The target was ribosome-binding factor A.

Target sequence: MDDLRFLKVNSLIKQELSNIIENEISDPRVNTIVTIQKIKSSKDFSVIKIYVSLLCDDNEVKSVYKGLKSSEGYVRKLLQLAIKNIRFGKLSFQIDSTPKNVLGVSKLLDSINN

Starting nanobody, numbered sequentially along the chain: QVQLQQSGGGLVQAGGSLRLSCAASGRPLNNYIVGWFRQAPGKEREFVGGIRWSSGRTTYADSVRGRFTISRDDAKATVYLQMNSLKPEDTAVYYCATQPADVAPSPSSWNGIWGQGTQVTVSS

The predicted pose of the binder on its target:
């Protein structure tokens, strides 16, 4: 697969995963807003890493992450149904270590209001 | 650019209810998360809850879960914060704000438009 097609496929994967995560995960631990920051996939799509951030308190992150991990097989199945021309391997959710929304919001407001 | 007008608020006795509104103008909210925040005197601003506009999925801070509900009205481009079973500890200035729905939370992700703030006072 050439580099341009690979980038287009990754963009489509991100779009479809965002819809699936938002609307199709039923695990009660995934009770927050999940944002895909980036996707890193192998050239053959045998491994797809999904870097997410969570709009929740720090003490909820572990529980939400466990819910996401338990949903990986189901999410992969739905992705495969949405994108029929590409064979997907394993999906893996990763929590991005970027600062949480609560801390970042507080500092940003102080900066703007000054 | 999105502009946010807040309304509602005021004084209420403990156990009472209030509904805050955050009306958007300027552009559609389709690709935004709308968040509610509050700041009590002498405390840092804290996240209360949020809603992803496209799906209506909500999230809440533990301190308000079960008492506060966020909803939206597509026709009015308005987000509501329904506050029930209010406590004196809920006394604060409440703010609504937007962030792009496809941008991870960070100091810069909430640098968009903020509402002007609405005082909520809960007397015992």
């Amino acid at each position: 697969m050439d580099d341009l097609r690979f980038l287009k496929v990754n963009s489509l994967i991100k779009q479809e995963l965002s819809n699936i995560i938002e609307n199709e995960i039923s695990d009660p631990r995934v009770n927050t807003i999940v944002t895909i920051q980036k996707i890193k996939s192998s050239k053959d799509f045998s491994v797809i890493k999904i870097y997410v951030s969570l709009l929740c308190d720090d003490n909820e992150v572990k529980s939400v992450y466990k819910g996401l991990k338990s949903s990986e097989g189901y999410v992969r199945k739905l992705l495969q149904l949405a994108i029929k021309n590409i064979r997907f391997g394993k999906l893996s959710f990763q929590i991005d270590s970027t600062p949480k929304n609560v801390l970042g919001v507080s500092k940003l407001l102080d900066s703007i209001n000054n | 650019q999105v502009q946010l007008q807040q309304s509602g608020g005021g004084l209420v006795q403990a156990g009472g209810s209030l509904r805050l509104s955050c009306a958007a103008s300027g552009r559609p909210l389709n690709n935004y998360i709308v968040g509610w925040f509050r700041q009590a005197p002498g405390k840092e601003r804290e996240f209360v809850g949020g809603i992803r506009w496209s799906s209506g999925r909500t999230t809440y801070a533990d301190s308000v879960r079960g008492r506060f509900t966020i909803s939206r009205d597509d026709a009015k481009a308005t987000v509501y914060l329904q506050m029930n079973s209010l406590k004196p500890e809920d006394t604060a200035v409440y703010y609504c704000a937007t962030q792009p729905a496809d941008v991870a939370p960070s100091p810069s992700s909430w640098n968009g438009i903020w509402g002007q703030g609405t005082q909520v006072t809960v007397s015992s």

All structures and binding effects described here were computed, not measured.

## Round 1

Thr59→His in CDR2 and Ser106→His in CDR3 ranked lower than the starting nanobody, which remained the reference. Thr59 had hydrogen-bonded to target Thr32 and the Leu55 backbone while nestling against both residues and Ile33; Ser106 had no stable partner. The variant could not be placed reliably. Histidine may have crowded the site, although the swaps were not tested separately.

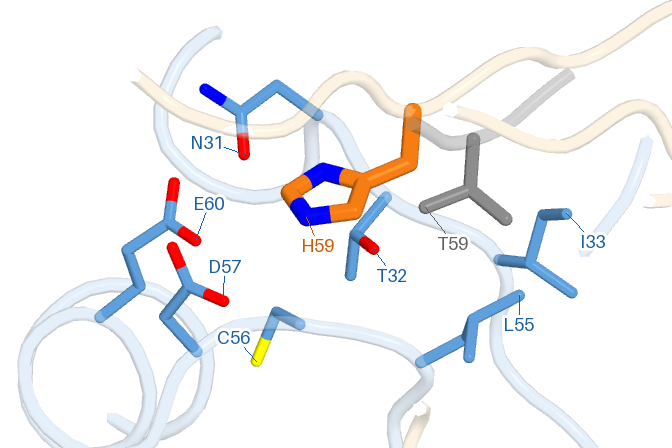
Thr59→His near target Thr32, Ile33 and Leu55, with the old side chain gray, the new one orange and target residues blue. Only one of the repeated predictions is pictured each time, with dashes for its possible hydrogen bonds; the text counts only contacts that most of the models share.

## Round 2

The CDR3 pair Val103→Ala and Pro107→Tyr was predicted to strengthen binding, and both entered the reference. Position 103 went from grazing target Thr35 to grazing Gln37, neither residue at 107 made a lasting contact, and binder Ala104 lost its packing against Gln37. These contacts did not explain the gain.

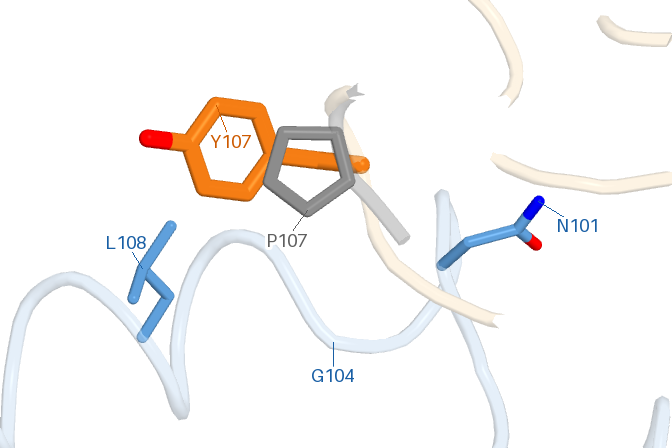
Pro107→Tyr with target Asn101, Gly104 and Leu108.

## Round 3

With Ile51→Arg and Arg57→Trp in CDR2, the design ranked far lower and was discarded. Ile51 had only brushed target Ile33, whereas Arg57 had rested against it and hydrogen-bonded to the backbone of target Glu22, Val30 and Thr32. No dependable pose emerged, plausibly because tryptophan cannot reproduce arginine's spread of hydrogen-bond donors, though Arg51 may also have contributed.

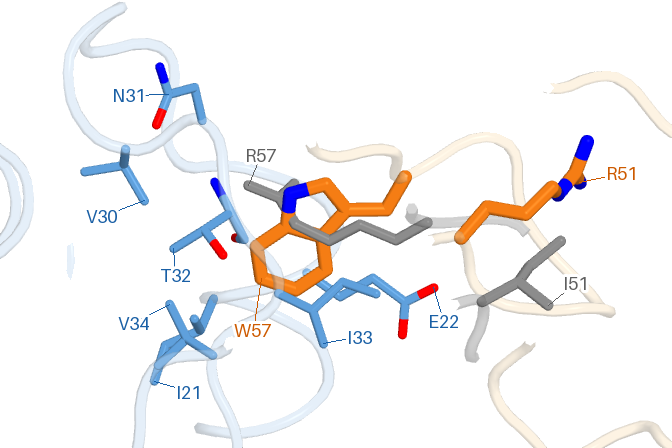
Arg57→Trp and Ile51→Arg with target Glu22, Val30, Thr32 and Ile33.

## Round 4

Arg52→Lys in CDR2, combined with Tyr107→Leu, underperformed the reference in silico. Lysine kept the salt bridge to target Glu22 but lost arginine's packing against Ile33 and its hydrogen bonds to Thr35 and the Val34 backbone. The nanobody shifted, with Leu107 meeting target Cys56. The losses suggested that charge alone could not replace arginine's broad guanidinium group.

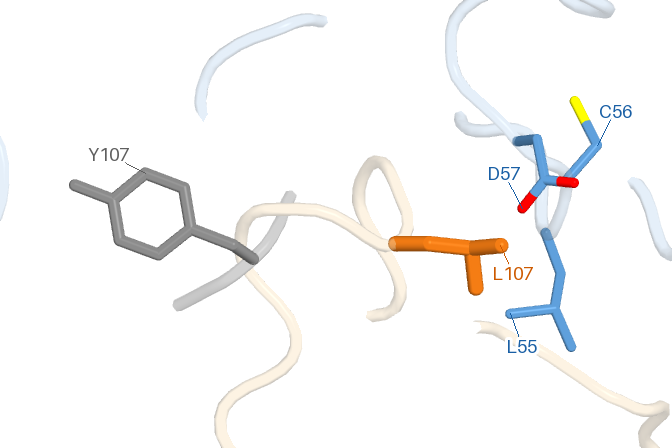
Tyr107→Leu near target Leu55, Cys56 and Asp57, with the old binder overlaid on the new pose.

## Round 5

Ser109→Glu in CDR3 was expected to give a weaker binder and was not kept. Neither side chain engaged the target consistently. The pose moved, so the added charge or length may have acted indirectly.

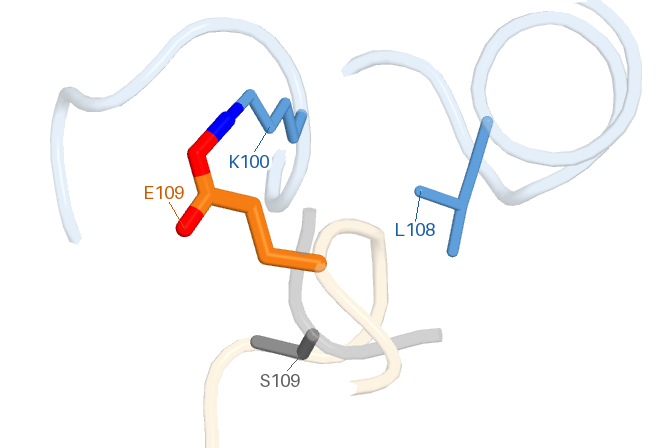
Ser109→Glu with target Lys100 and Leu108, the old binder overlaid on the new pose.

## Round 6

Gln99→Met in CDR3 ranked far higher and became the reference. Neither residue had a steady target contact, but binder Tyr107 gained packing against target Gly104, while binder Trp110 lost its contact with Leu55. Replacing a polar amide with a hydrophobic side chain may have settled the loop, although the contacts did not establish this.

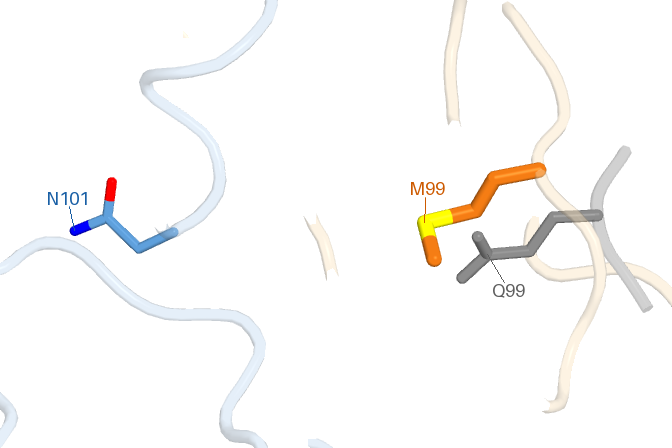
Gln99→Met with target Asn101.

## Round 7

Together, Arg57→Phe and the CDR3 swap Pro105→Trp were predicted to weaken binding greatly and were dropped. Phe57 lay against target Glu22 and Ile33 but could not donate arginine's hydrogen bonds. Where Pro105 had met target Leu55, tryptophan also reached Ile33 and Thr35. However, the pose shifted, and binder Phe47, Thr59 and Tyr107 each lost packing. The added aromatic surface apparently did not compensate.

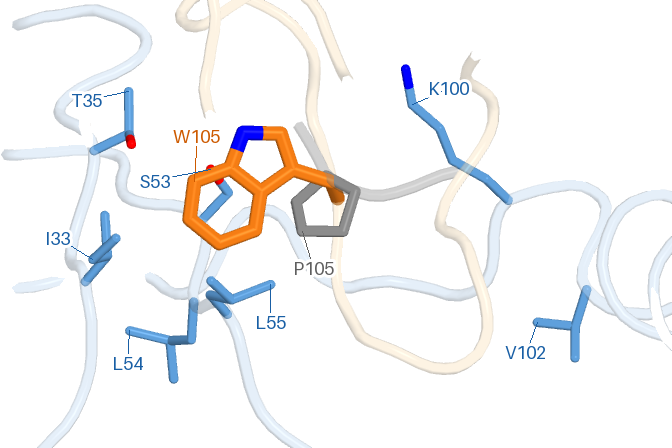
Pro105→Trp with target Ile33, Thr35 and Leu55.

## Round 8

Pro105→Gln alone ranked far below the reference. Proline's packing against target Leu55 gave way to glancing contacts with Ser53, Leu54 and Leu55, and the nanobody moved. Glutamine is more flexible and polar, so it may have sacrificed both loop shape and a hydrophobic fit.

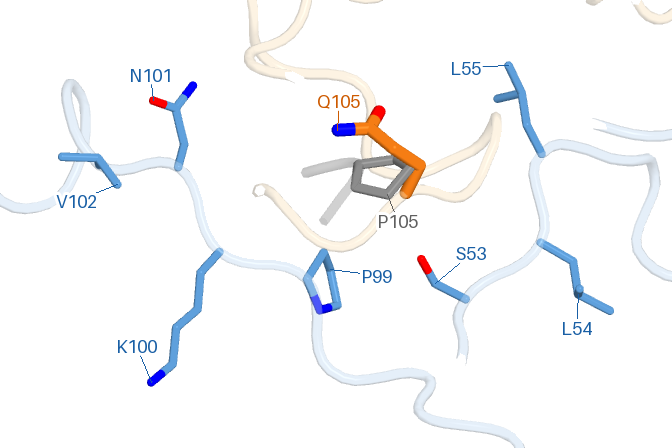
Pro105→Gln with target Ser53, Leu54 and Leu55.

## Round 9

Ala104→Thr and Tyr107→Leu in CDR3 left the ranking about level, and the reference stood. Like alanine, Thr104 skimmed target Gln37 and Ser53, adding light touches on Asp96 and Ser97. Position 107 exchanged target Gly104 for Val105 and Leu108. These hydrophobic partners suited leucine chemically, yet the pair brought no net benefit.

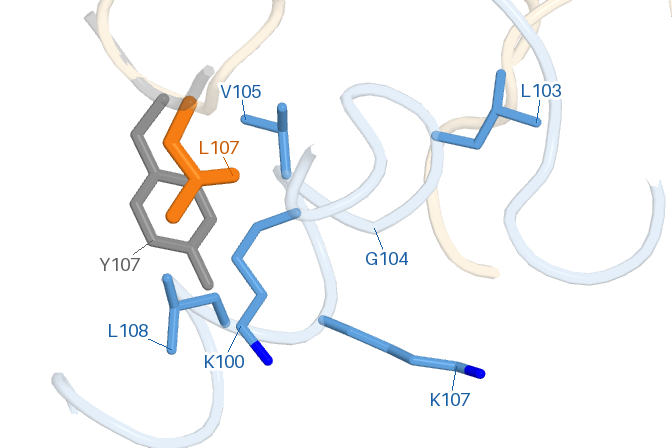
Tyr107→Leu with target Gly104, Val105 and Leu108.

## Round 10

A much weaker binder was expected from Arg52→Gln with Tyr107→Asp, and neither was retained. Neutral Gln52 still lay against target Ile33 but lost the Glu22 salt bridge and the hydrogen bonds to Val34 and Thr35. Asp107 gave up target Gly104 and only grazed Lys107. In the altered pose, binder Ser55 and Arg57 also lost hydrogen bonds to Glu22, and a new one from binder Ser54 seemed insufficient to replace them.

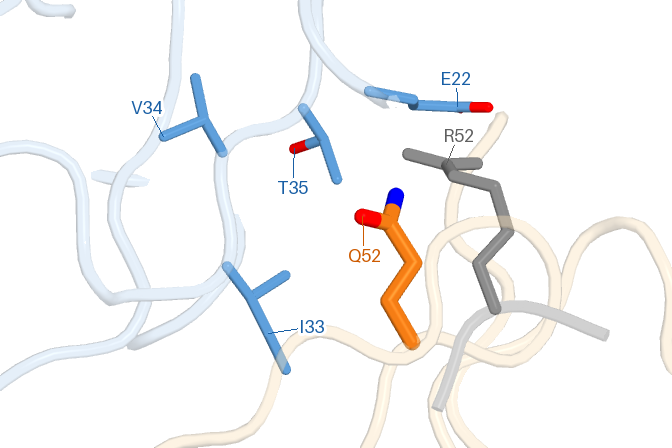
Arg52→Gln with target Glu22, Ile33, Val34 and Thr35.

## Round 11

Ser55→Asp in CDR2 and Ala104→Val heavily underperformed the reference in silico. Serine's hydrogen bond to target Glu22 was replaced by a close approach of negative charges, and binder Arg52 and Arg57 lost hydrogen bonds to target Thr35 and Thr32, respectively. Val104 gained packing against target Gln37. Repulsion was a likely cause of the decline, though the valine could have shared responsibility.

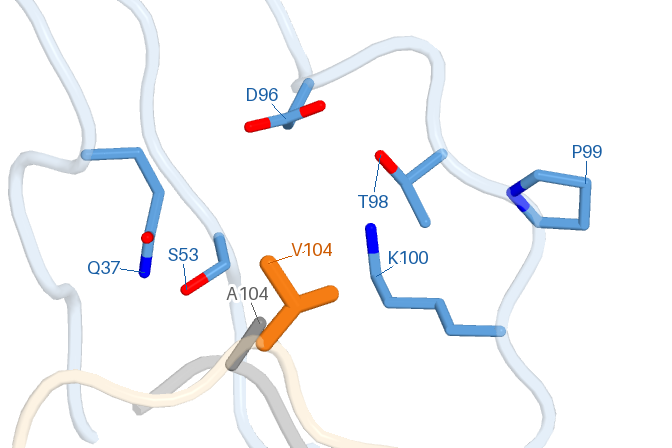
Ala104→Val with target Gln37 and Ser53.

## Round 12

Thr59→Ala and Tyr107→Pro outperformed the reference in silico and were carried forward. Alanine stayed against target Thr32 and Ile33, giving up threonine's hydrogen bond and its contact with Leu55. The restored Pro107 merely brushed target Gly104. Elsewhere, binder Asp62 gained a backbone hydrogen bond with target Glu60, and binder Trp110 returned to Leu55. The smaller side chains may have let neighboring residues seat better.

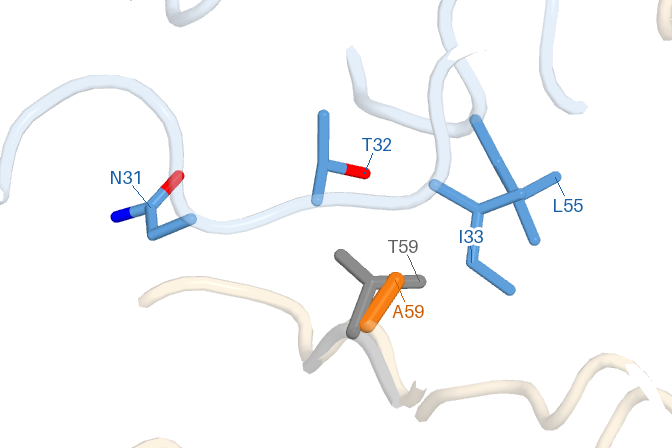
Thr59→Ala with target Thr32, Ile33 and Leu55.

## Round 13

The design carrying Ala59→Leu and Pro105→Leu ranked far lower and was set aside. Ala59 had fitted against target Thr32 and Ile33, and Pro105 against Leu55, but the variant's placement was too uncertain to assign contacts. Crowding at 59, loss of proline's rigidity, or both could have been responsible.

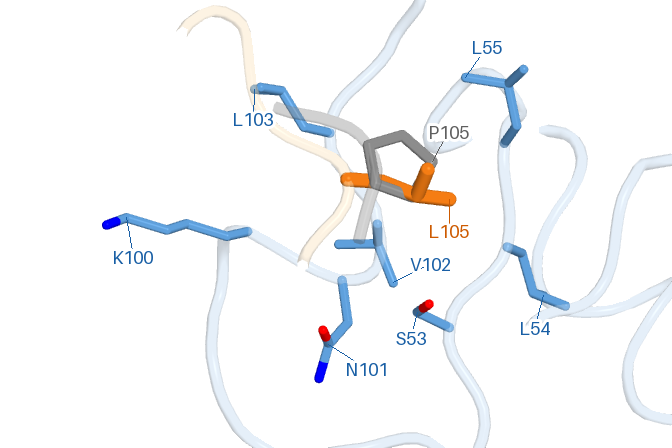
Pro105→Leu with target Ser53, Leu55 and Val102.

## Round 14

Weaker binding was predicted for Asp102→Thr with Ala103→Asn in CDR3, so the reference was unchanged. Asp102's backbone hydrogen bond to target Gln37 disappeared, leaving both new residues only lightly touching that glutamine. Binder Trp110 also left target Leu55. Because the lost bond involved the main chain, a change in loop conformation was plausible.

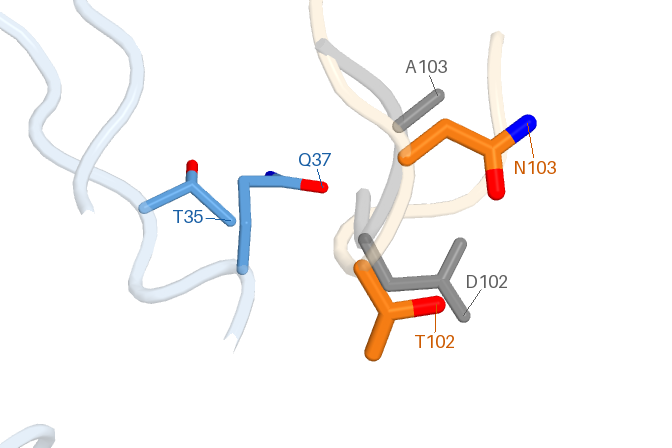
Asp102→Thr and Ala103→Asn with target Thr35 and Gln37.

## Round 15

Thr58→Arg in CDR2 and Ser106→Gly ranked below the reference. Both positions remained marginal, 58 beside target Asn31, Thr32 and Ile33, and 106 around Val102. The losses lay elsewhere: binder Asp62's hydrogen bond with target Glu60 and binder Trp110's packing against Leu55. Glycine may have loosened CDR3, but the local contacts offered no clear cause.

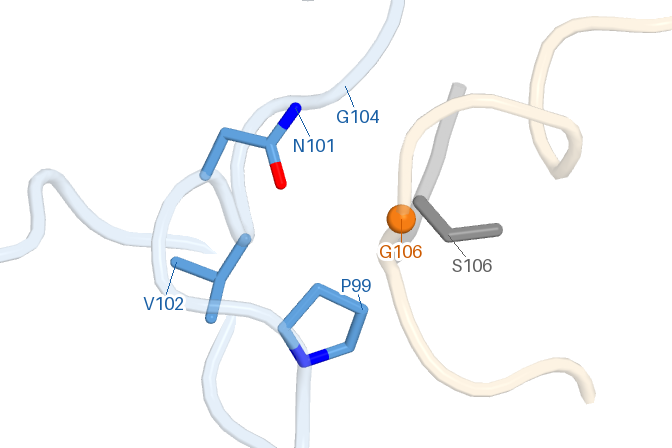
Ser106→Gly with target Asn101, Val102 and Gly104.

## Round 16

Ala59→Thr with Ser109→Thr underperformed in silico and was not adopted. Thr59 recovered its hydrogen bond to target Thr32 and its packing against Leu55, while binder Trp110 lost Leu55. Position 109 still had no steady partner. This mirrored round 12 and suggested that Thr59 and Trp110 competed for Leu55 in this setting, although neither round isolated position 59.

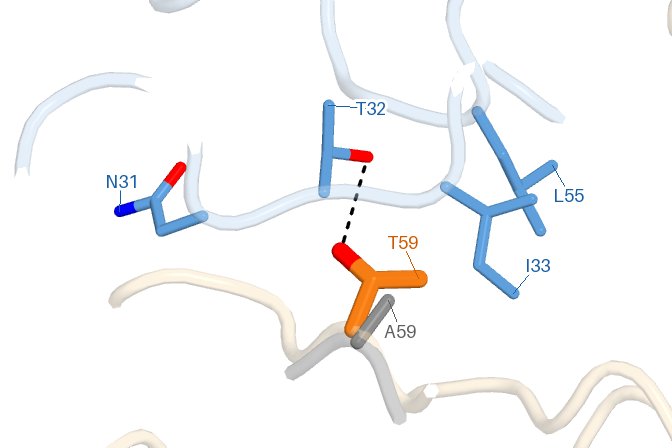
Ala59→Thr with target Thr32, Ile33 and Leu55.

## Round 17

Pro105→Met was predicted to weaken binding sharply and was rejected. Methionine preserved packing against target Leu55, yet the pose shifted, and the backbone hydrogen bond to target Gln37 passed from binder Asp102 to Ala103. Taken with the glutamine, tryptophan and leucine variants, this implied that proline's constraint on the backbone mattered beyond its hydrophobic contact.

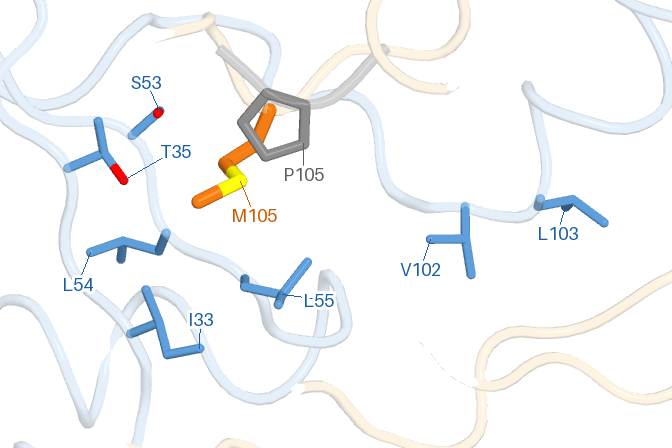
Pro105→Met with target Ile33, Thr35 and Leu55.

## The final design

The best design was the reference from round 12. It ranked far higher than the start, had a confidently predicted interface, and carried Thr59→Ala, Gln99→Met and Val103→Ala, with position 107 back at proline.

Final sequence: QVQLQQSGGGLVQAGGSLRLSCAASGRPLNNYIVGWFRQAPGKEREFVGGIRWSSGRTAYADSVRGRFTISRDDAKATVYLQMNSLKPEDTAVYYCATMPADAAPSPSSWNGIWGQGTQVTVSS

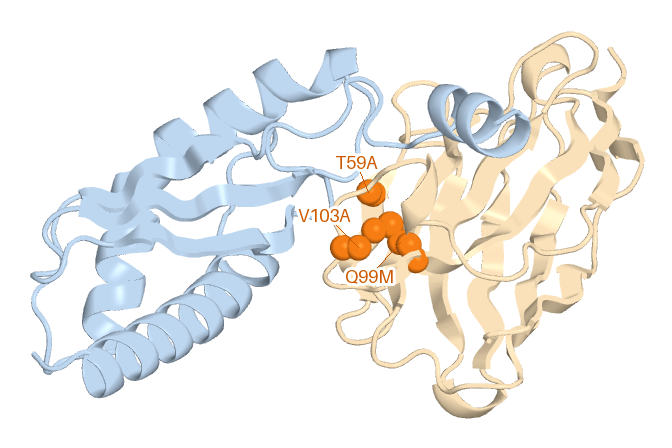
The final complex, with the target pale blue, the binder pale orange and side chains that differ from the start as orange spheres.

## What the predictions favored

The predictions favored hydrogen-bond donors in CDR2 around target Glu22: Arg52 for the salt bridge and bonds to the nearby strand, Ser55 for a neutral hydroxyl, and Arg57 for bonds to the target backbone. Designs that replaced either arginine or put an acid at 55 fared worse, always alongside another swap.

Target Ile33 and Leu55 called for nonpolar packing, supplied by binder Ile33 and a small Ala59 at the former, and by binder Phe47, Pro105 and Trp110 at the latter. Binder Asp62 and Arg65 engaged target Glu60, and binder Asp102 made a backbone hydrogen bond to target Gln37.

Single swaps gave the clearest guidance, all within CDR3: the predictions preferred methionine to glutamine at 99, serine to glutamate at 109, and rigid proline at 105. Added bulk at 59 or 105 was best avoided, even when it was hydrophobic.